Designing a helical minibinder against a MerR family regulatory protein

This site asks a binder to cover greasy side chains that lie among charged ones. The target, a MerR family regulatory protein from Actinomycetes, presents a mostly helical surface where leucine, isoleucine and methionine sit beside glutamates and arginines. All structures and binding effects described here are inferred by computation, and none has been observed experimentally.

Target sequence: MGQPENRLDDEDYPAYTMGRAAEIVGCSPDFLRKLGEAKLIEPLRSDGGHRRYSRYQIRLAARAREMCDEGTDIASACRIIILEDQLEEALRQNQARQDD

Starting binder, 84 residues: QPEYFRYYFEDFPYNRRRRARRLIRRNIRWLRRLAGRAGGGDARPLRAAIERLEKLLESNDDDEAEILEELERILEDAIEEILQ

In silico complex, binder last:
Amino acid sequence: MGQPENRLDDEDYPAYTMGRAAEIVGCSPDFLRKLGEAKLIEPLRSDGGHRRYSRYQIRLAARAREMCDEGTDIASACRIIILEDQLEEALRQNQARQDD
Amino acid sequence: QPEYFRYYFEDFPYNRRRRARRLIRRNIRWLRRLAGRAGGGDARPLRAAIERLEKLLESNDDDEAEILEELERILEDAIEEILQ
């Protein structure tokens, strides 16, 4: 369950504004919107309706930016990253089952 | 003359094929890292995916879209095998 007293340790906590996330990733804010349209990143919204990004989502965006900088179209980059993330999750689930 | 050839590579179809192949090689390296850390039977579907990606690199397919689609299928199949 969540531990609200140390939000900075939670990589899923939506700590970053769109502008700050774009600065960290090294992309435009419009690029982040396109990642949402492609279903790679679904940021939470603050009380004012502004997008908030987690550290995890920033890592996904950085991966997508890297692929697009190398010439991969954004839709293909997002599909591939989603599959890579799903593969790692599948391995985590199997490893946890094996350990317990 | 070497600098002239560098500028020459960026905008031609050869560069599109090289970009797709670079992505495949990156995925092979990534899967090898995962296979080295995987315990038990999970290494097998990862190695099968690597073999398919290596064959994709050897193919004469120059269509970047088809190459990316095959990469996606290889990853989907690996996920499915792991979750069985």
């Amino acid at each position: 369950m969540g531990q609200p007293e140390n939000r900075l340790d939670d990589e899923d906590y939506p700590a970053y504004t769109m502008g700050r996330a774009a600065e960290i990733v090294g992309c435009s804010p419009d690029f982040l919107r396109k990642l949402g349209e492609a279903k790679l990143i679904e940021p939470l919204r603050s009380d004012g309706g502004h997008r908030r990004y987690s550290r995890y989502q920033i890592r996904l965006a950085a991966r997508a930016r890297e692929m697009c900088d190398e010439g991969t179209d954004i839709a293909s980059a997002c599909r591939i990253i989603i599959l890579e993330d799903q593969l790692e999750e599948a391995l985590r689930q199997n490893q946890a089952r094996q350990d317990d | 003359q070497p600098e002239y050839f560098r500028y020459y590579f960026e905008d031609f179809p050869y560069n599109r094929r090289r970009r797709a192949r670079r992505l495949i090689r990156r995925n092979i390296r990534w899967l090898r890292r995962l296979a080295g850390r995987a315990g038990g039977g999970d290494a097998r579907p990862l190695r099968a995916a690597i073999e398919r990606l290596e064959k994709l690199l050897e193919s004469n397919d120059d269509d970047e879209a088809e190459i990316l689609e095959e990469l996606e299928r290889i990853l989907e199949d690996a996920i499915e095998e792991i979750l069985q």

The binder faces the target with its second, third and fourth helices. Every swap is in the binder, and each mutant is made from and compared with the running best, initially the starting design.

The first mutant combines L75I and A78N in the fourth helix, where Leu75 packs against target Leu83 and Ala78 grazes target Leu87. It is predicted to bind worse. Ile75 keeps its partner and Asn78 settles against Leu87, but binder Asp42, Leu46 and Ile82 each lose a contact. A branched isoleucine or a polar asparagine may disturb how the helices sit together.

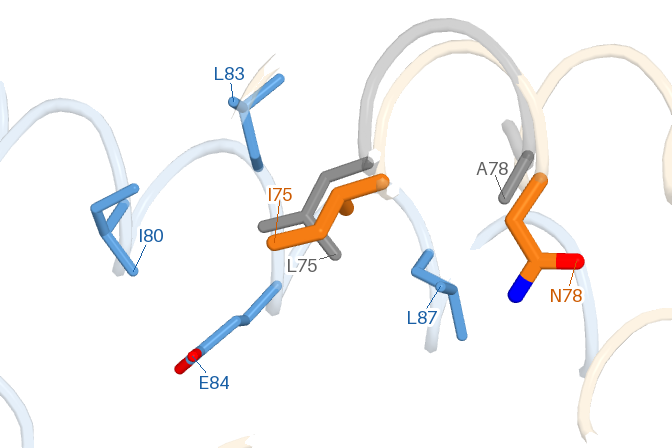
L75I and A78N near target Leu83 and Leu87, with old side chains in gray, new ones in orange and target residues in blue. Only one of the repeated predictions is pictured each time, with dashes for its possible hydrogen bonds; the text goes by what most predictions agree on, which may be fewer bonds.

L46K replaces a third-helix leucine lying on target Leu87 and Leu91, while E64L changes a residue with no steady target contact. The pair is expected to reduce affinity. Neither new side chain holds on to the target, and binder Trp30 loses target Glu88. Putting a charge where leucine covered a hydrophobic patch is the likelier cause.

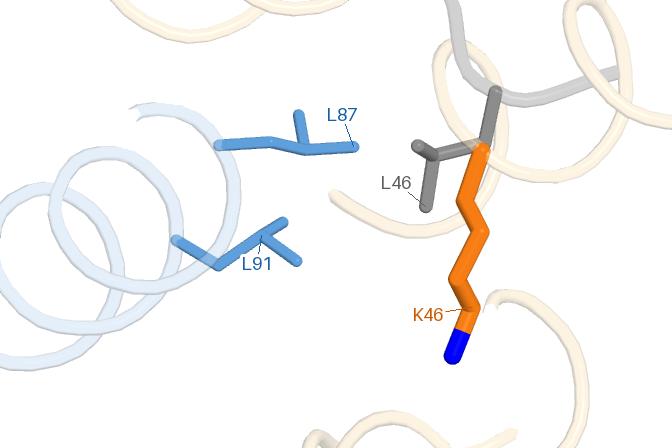
L46K with target Leu87 and Leu91.

Next come L34F, at a second-helix leucine touching target Leu91, and I79V, at a fourth-helix isoleucine spanning target Leu83, Gln86 and Leu87. Predicted binding is far worse. Phe34 reaches target Glu88 as well as Leu91, but Val79 falls short of Leu83, and binder Trp30 loses its hydrogen bond to Glu88. Crowding by the ring and a gap left by valine could both contribute.

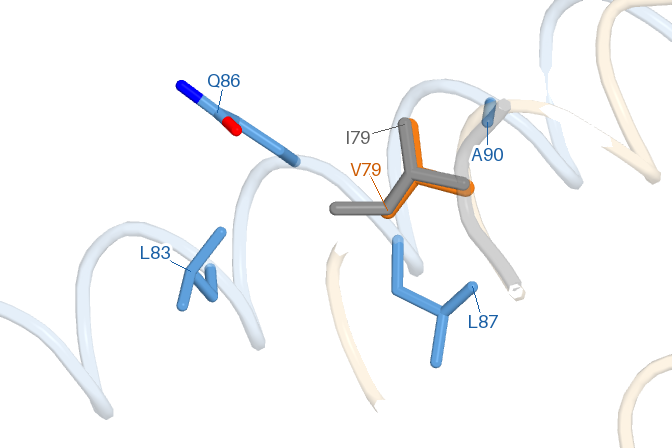
I79V with target Leu83, Gln86, Leu87 and Ala90.

R19D reverses the charge of a second-helix residue resting on target loop residue Gly71, and L34R replaces the leucine on target Leu91. This mutant is predicted to bind worse. Arg34 keeps Leu91 and forms a salt bridge with target Glu88, but Asp19 has no steady contact, and hydrogen bonds from binder Trp30 and Ile82 disappear. Aspartate may be too short, or unwelcome near the acidic residues flanking Gly71.

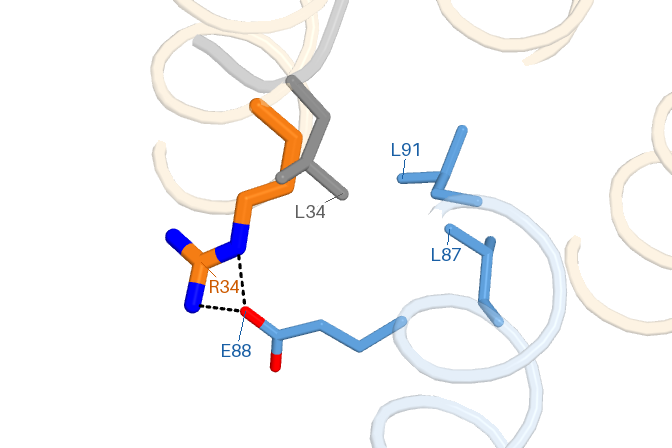
L34R with target Leu87, Glu88 and Leu91.

L71M, I82V and L83V all alter the fourth helix. Binder Leu71 touches target Ile80, Ile82 lies against target Leu87, Ala90, Leu91 and Asn94, and binder Leu83 touches target Ala90. Expected affinity is about the same. Met71 leaves the target and Val83 only brushes it, while Val82 retains Ala90, Leu91 and a backbone hydrogen bond to Asn94. Some of this packing appears dispensable.

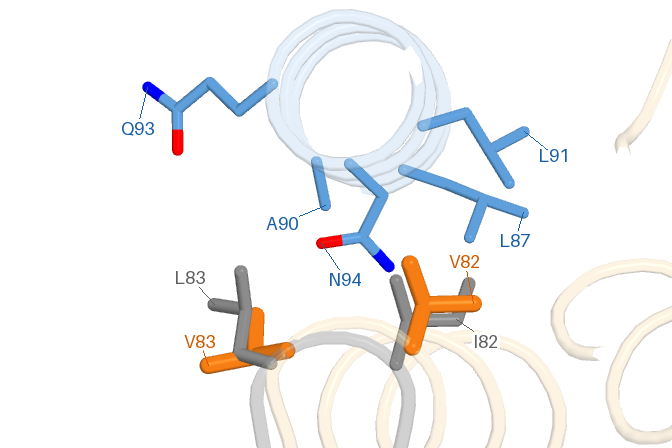
I82V and L83V with target Leu87, Ala90, Leu91 and Asn94.

N27Q lengthens a second-helix side chain that hydrogen bonds to target Glu84. With it comes L68I, at a fourth-helix leucine that skims target Asp73, Ser76 and Ile80. Together they are expected to enhance affinity, and both are carried into the running best. Gln27 keeps the hydrogen bond and Ile68 packs on Ser76, although binder Leu34 slips off target Leu91. Firmer seating at Ser76 or a more comfortable reach to Glu84 could explain the gain.

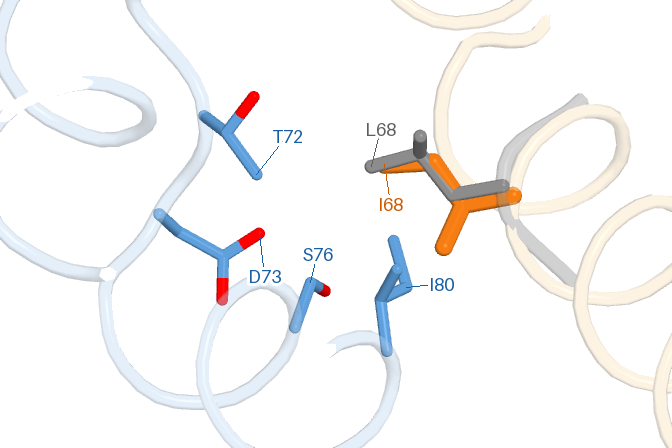
L68I with target Thr72, Asp73, Ser76 and Ile80.

The next mutant carries R19Q, L34K and E72F. Arg19 rests on target Gly71, Leu34 now touches target Glu88, and fourth-helix Glu72 packs on target Arg79 and Leu83 with a salt bridge to the arginine. Predicted binding is essentially unchanged. Gln19 keeps Gly71, Lys34 pairs with Glu88, and Phe72 spreads over target Ser76, Arg79, Ile80 and Leu83. Binder Glu76 takes over the salt bridge, perhaps offsetting the loss of Glu72.

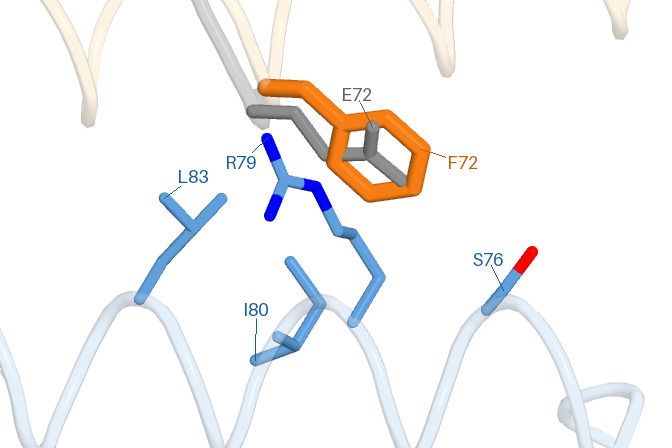
E72F with target Ser76, Arg79, Ile80 and Leu83.

R26Y replaces a second-helix arginine now in light contact with target Glu66 and Met67. It comes with L34F, beside target Glu88, and I68L, which restores leucine at target Ser76. The combination is expected to reduce affinity. Tyr26 only grazes target Arg63 and Glu84, Phe34 adds target Leu91, and Leu68 sits loosely again. This fits a preference for isoleucine at 68, though the ring at 34 and the lost charge at 26 are also suspects.

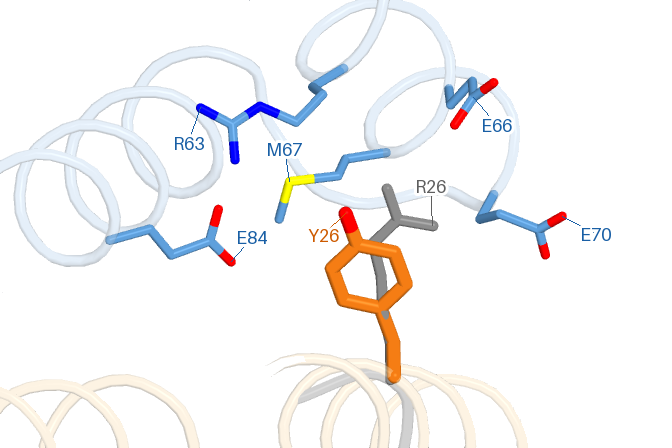
R26Y with target Arg63, Glu66, Met67, Glu70 and Glu84.

L23M and W30K change the second helix, where Leu23 now packs on target Ile80 and Trp30 covers target Glu84, Leu87 and Glu88. The mutant is predicted to bind worse. Met23 shifts to target Thr72, and binder Leu71 also loses Ile80. Lys30 forms a salt bridge with Glu84 but approaches the like charge of target Arg63. Uncovering hydrophobic Ile80 is a plausible cost.

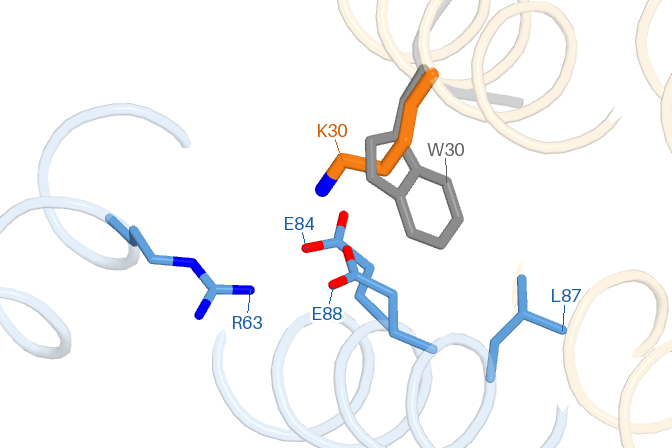
W30K with target Arg63, Glu84, Leu87 and Glu88.

R26G removes the side chain near target Glu66 and Met67, G39Y fills a loop position with no steady target contact, and A78K enlarges the alanine grazing target Leu87. Expected affinity falls sharply. Gly26 has no steady partner, Lys78 still only grazes Leu87, and Tyr39 lands on target Leu91, while binder Asp42 loses Leu91 and its hydrogen bond to target Asn94. Tyrosine may displace Asp42, and glycine may weaken the second helix.

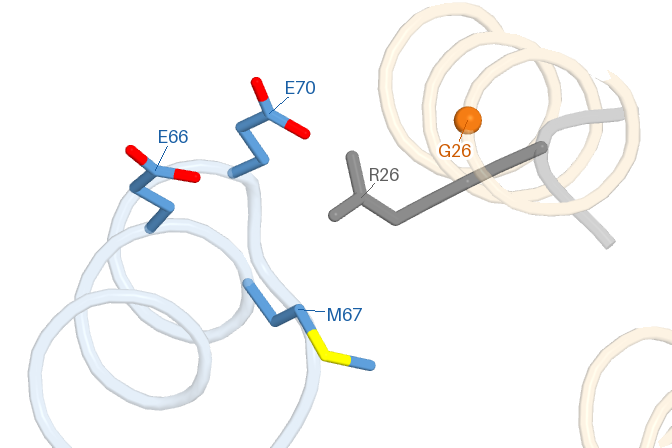
R26G with target Glu66, Met67 and Glu70.

L23H and L75R replace the leucines on target Ile80 and Leu83, respectively. This mutant is predicted to bind far worse. No reliable bound arrangement emerges, so its contacts cannot be read. Polar or charged groups probably suit these hydrophobic partners poorly, although the two effects cannot be separated.

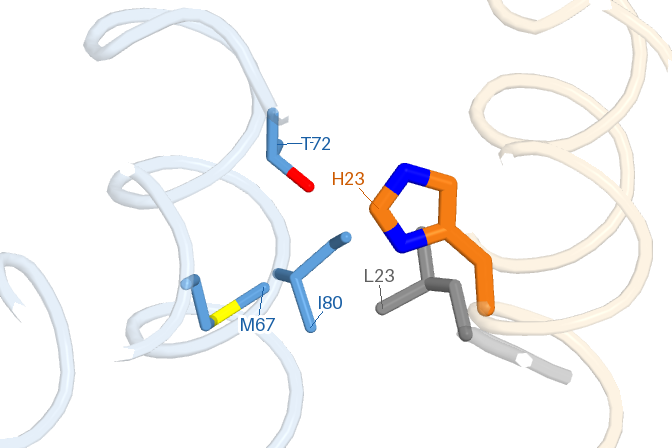
L23H with target Met67, Thr72 and Ile80.

E72Q neutralizes the glutamate paired with target Arg79, and E76P replaces a fourth-helix glutamate lying on target Leu83. The swaps are expected to reduce affinity. Both new residues keep their packing, but the salt bridge is gone. Proline may strain the helix, and it also removes the acid that stood in when position 72 was phenylalanine.

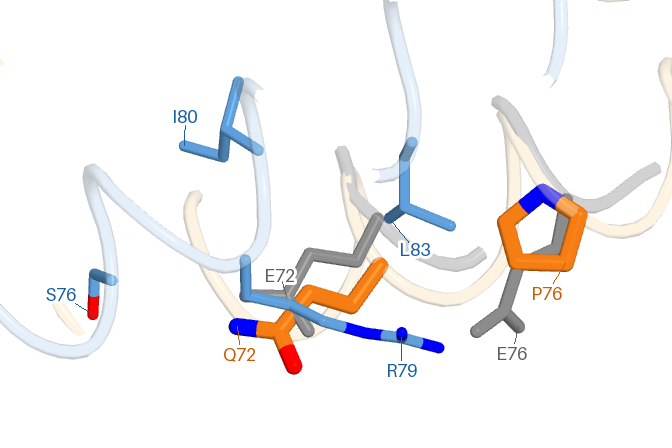
E72Q and E76P with target Ser76, Arg79, Ile80 and Leu83.

R19K changes the arginine on target Gly71, G39N the loop glycine without a steady contact, and L46I the leucine on target Leu87 and Leu91. The mutant is predicted to bind better and becomes the running best, with all three swaps retained. Lys19 keeps Gly71, Asn39 brushes target Gln95, and Ile46 holds only Leu91. Binder Leu34 now covers both target leucines as Trp30 leaves Leu87, and binder Arg37 gains a salt bridge to target Glu88. The benefit may come from this repacking, which cannot be assigned to any one swap.

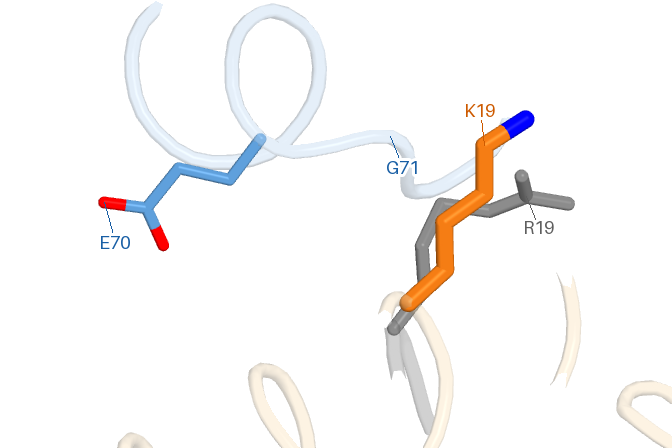
R19K with target Glu70 and Gly71.

K19F, R22W and L75Q follow. Lys19 touches target Gly71, second-helix Arg22 hydrogen bonds to the backbone of target Glu70, and Leu75 packs on target Leu83. A large drop in affinity is expected. Phe19 spreads over target Glu70, Gly71 and Thr72, Trp22 covers target Glu66, Met67 and Glu70 without the hydrogen bond, and Gln75 stays on Leu83. Binder Leu71 and Glu76 lose their packing, so a polar residue at 75 may unsettle the fourth helix, though the rings could also be responsible.

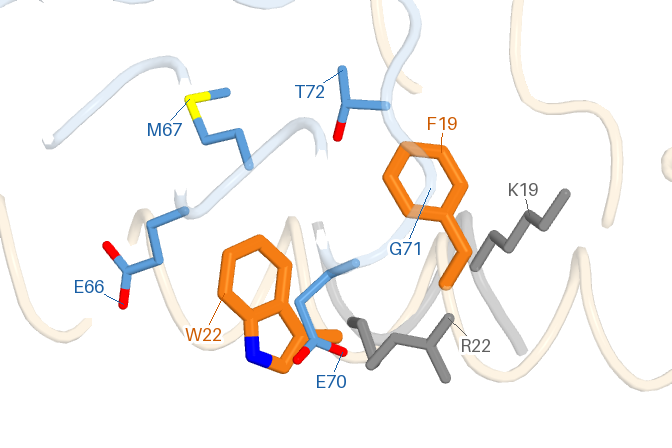
K19F and R22W with target Glu66, Met67, Glu70, Gly71 and Thr72.

L23M, at the leucine on target Ile80, is now paired with E64F, at a fourth-helix glutamate skimming target Gly71. Predicted binding is worse. Met23 turns to target Met67, Phe64 meets target Thr72, and binder Ile68 moves from target Ser76 to Ile80. Methionine at 23 has left Ile80 in both mutants containing it, suggesting that leucine fits better.

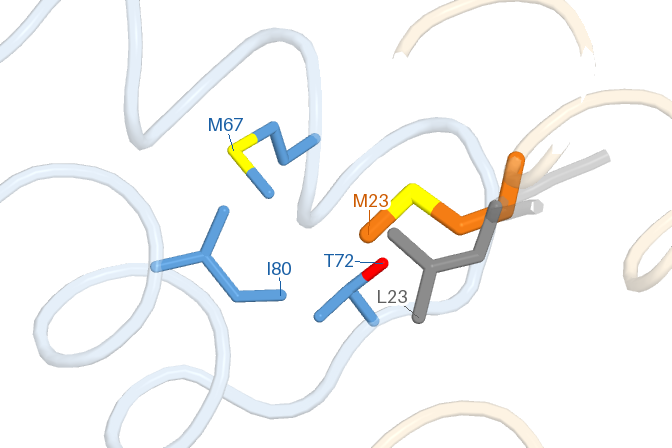
L23M with target Met67, Thr72 and Ile80.

W30K replaces the tryptophan on target Glu84 and Glu88, while E72I replaces the glutamate on target Arg79 and Leu83. Little change in affinity is expected. Lys30 again pairs with Glu84 near target Arg63, Ile72 keeps the packing, and binder Glu69 supplies a salt bridge to Arg79. Lysine at 30 therefore seems tolerable, which points toward L23M as the earlier liability.

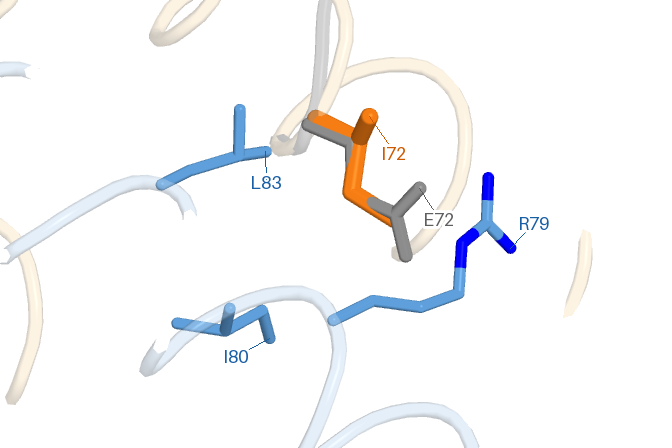
E72I with target Arg79, Ile80 and Leu83.

E72W and L75I change two neighbors on target Leu83, with Glu72 also bridging to target Arg79. This mutant is predicted to bind worse. Trp72 adds target Ser76, binder Glu76 picks up the salt bridge, and Ile75 keeps Leu83, so the contacts offer no clear explanation. Other hydrophobic residues are tolerated at 72, while L75I has accompanied a predicted loss before, making it the stronger suspect.

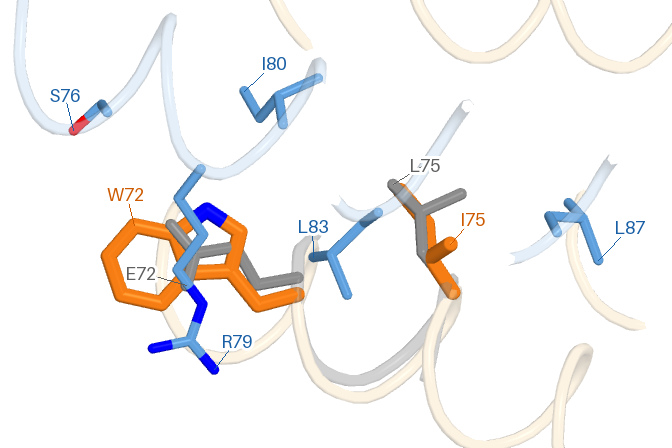
E72W and L75I with target Ser76, Arg79, Ile80, Leu83 and Leu87.

R22I replaces the arginine bonded to the backbone of target Glu70, and L83R the binder leucine on target Ala90. Predicted affinity stays about level. Ile22 packs on Glu70 without the hydrogen bond, and Arg83 still touches Ala90. Both positions lie at the margins of the interface, where side chains probably have more freedom.

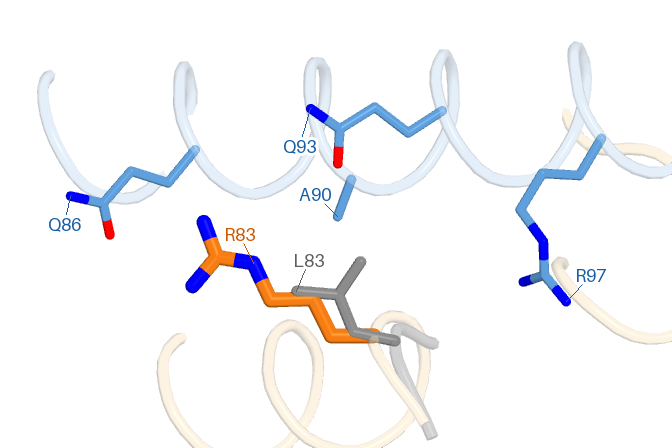
L83R with target Gln86, Ala90, Gln93 and Arg97.

The best design overall carries R19K, N27Q, G39N, L46I and L68I. It is predicted to bind better than the start, with a confidently modelled interface.

Final binder: QPEYFRYYFEDFPYNRRRKARRLIRRQIRWLRRLAGRANGGDARPIRAAIERLEKLLESNDDDEAEIIEELERILEDAIEEILQ

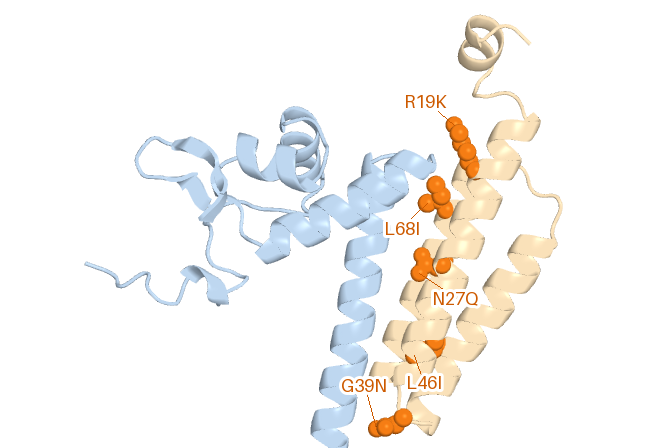
The final complex, with the target in pale blue, the binder in pale orange and side chains that differ from the start as orange spheres.

The predictions favor aliphatic side chains along the target's hydrophobic strip: binder Leu23 on Ile80, Leu75 on Leu83, Ile79 across Leu83 and Leu87, and Leu34 and Ile46 around Leu91. Binder Ile68 adds packing at target Ser76. Leucine at 23 and 75 looks especially worth keeping, since every mutant altering either is predicted to bind worse, although no swap was tested alone.

Around that strip, the models favor polar partners: binder Gln27 and Arg26 for target Glu84, Arg37 for target Glu88, Asp42 for target Asn94, and an acid at 69, 72 or 76 for target Arg79. Binder positions 22, 30, 72, 82 and 83 tolerate some variation. The predictions argue against polar or charged residues at 23, 46 and 75, glycine or proline within the contacting helices, and aromatic rings at 19, 34 and 39, which gain contacts only in mutants expected to bind worse.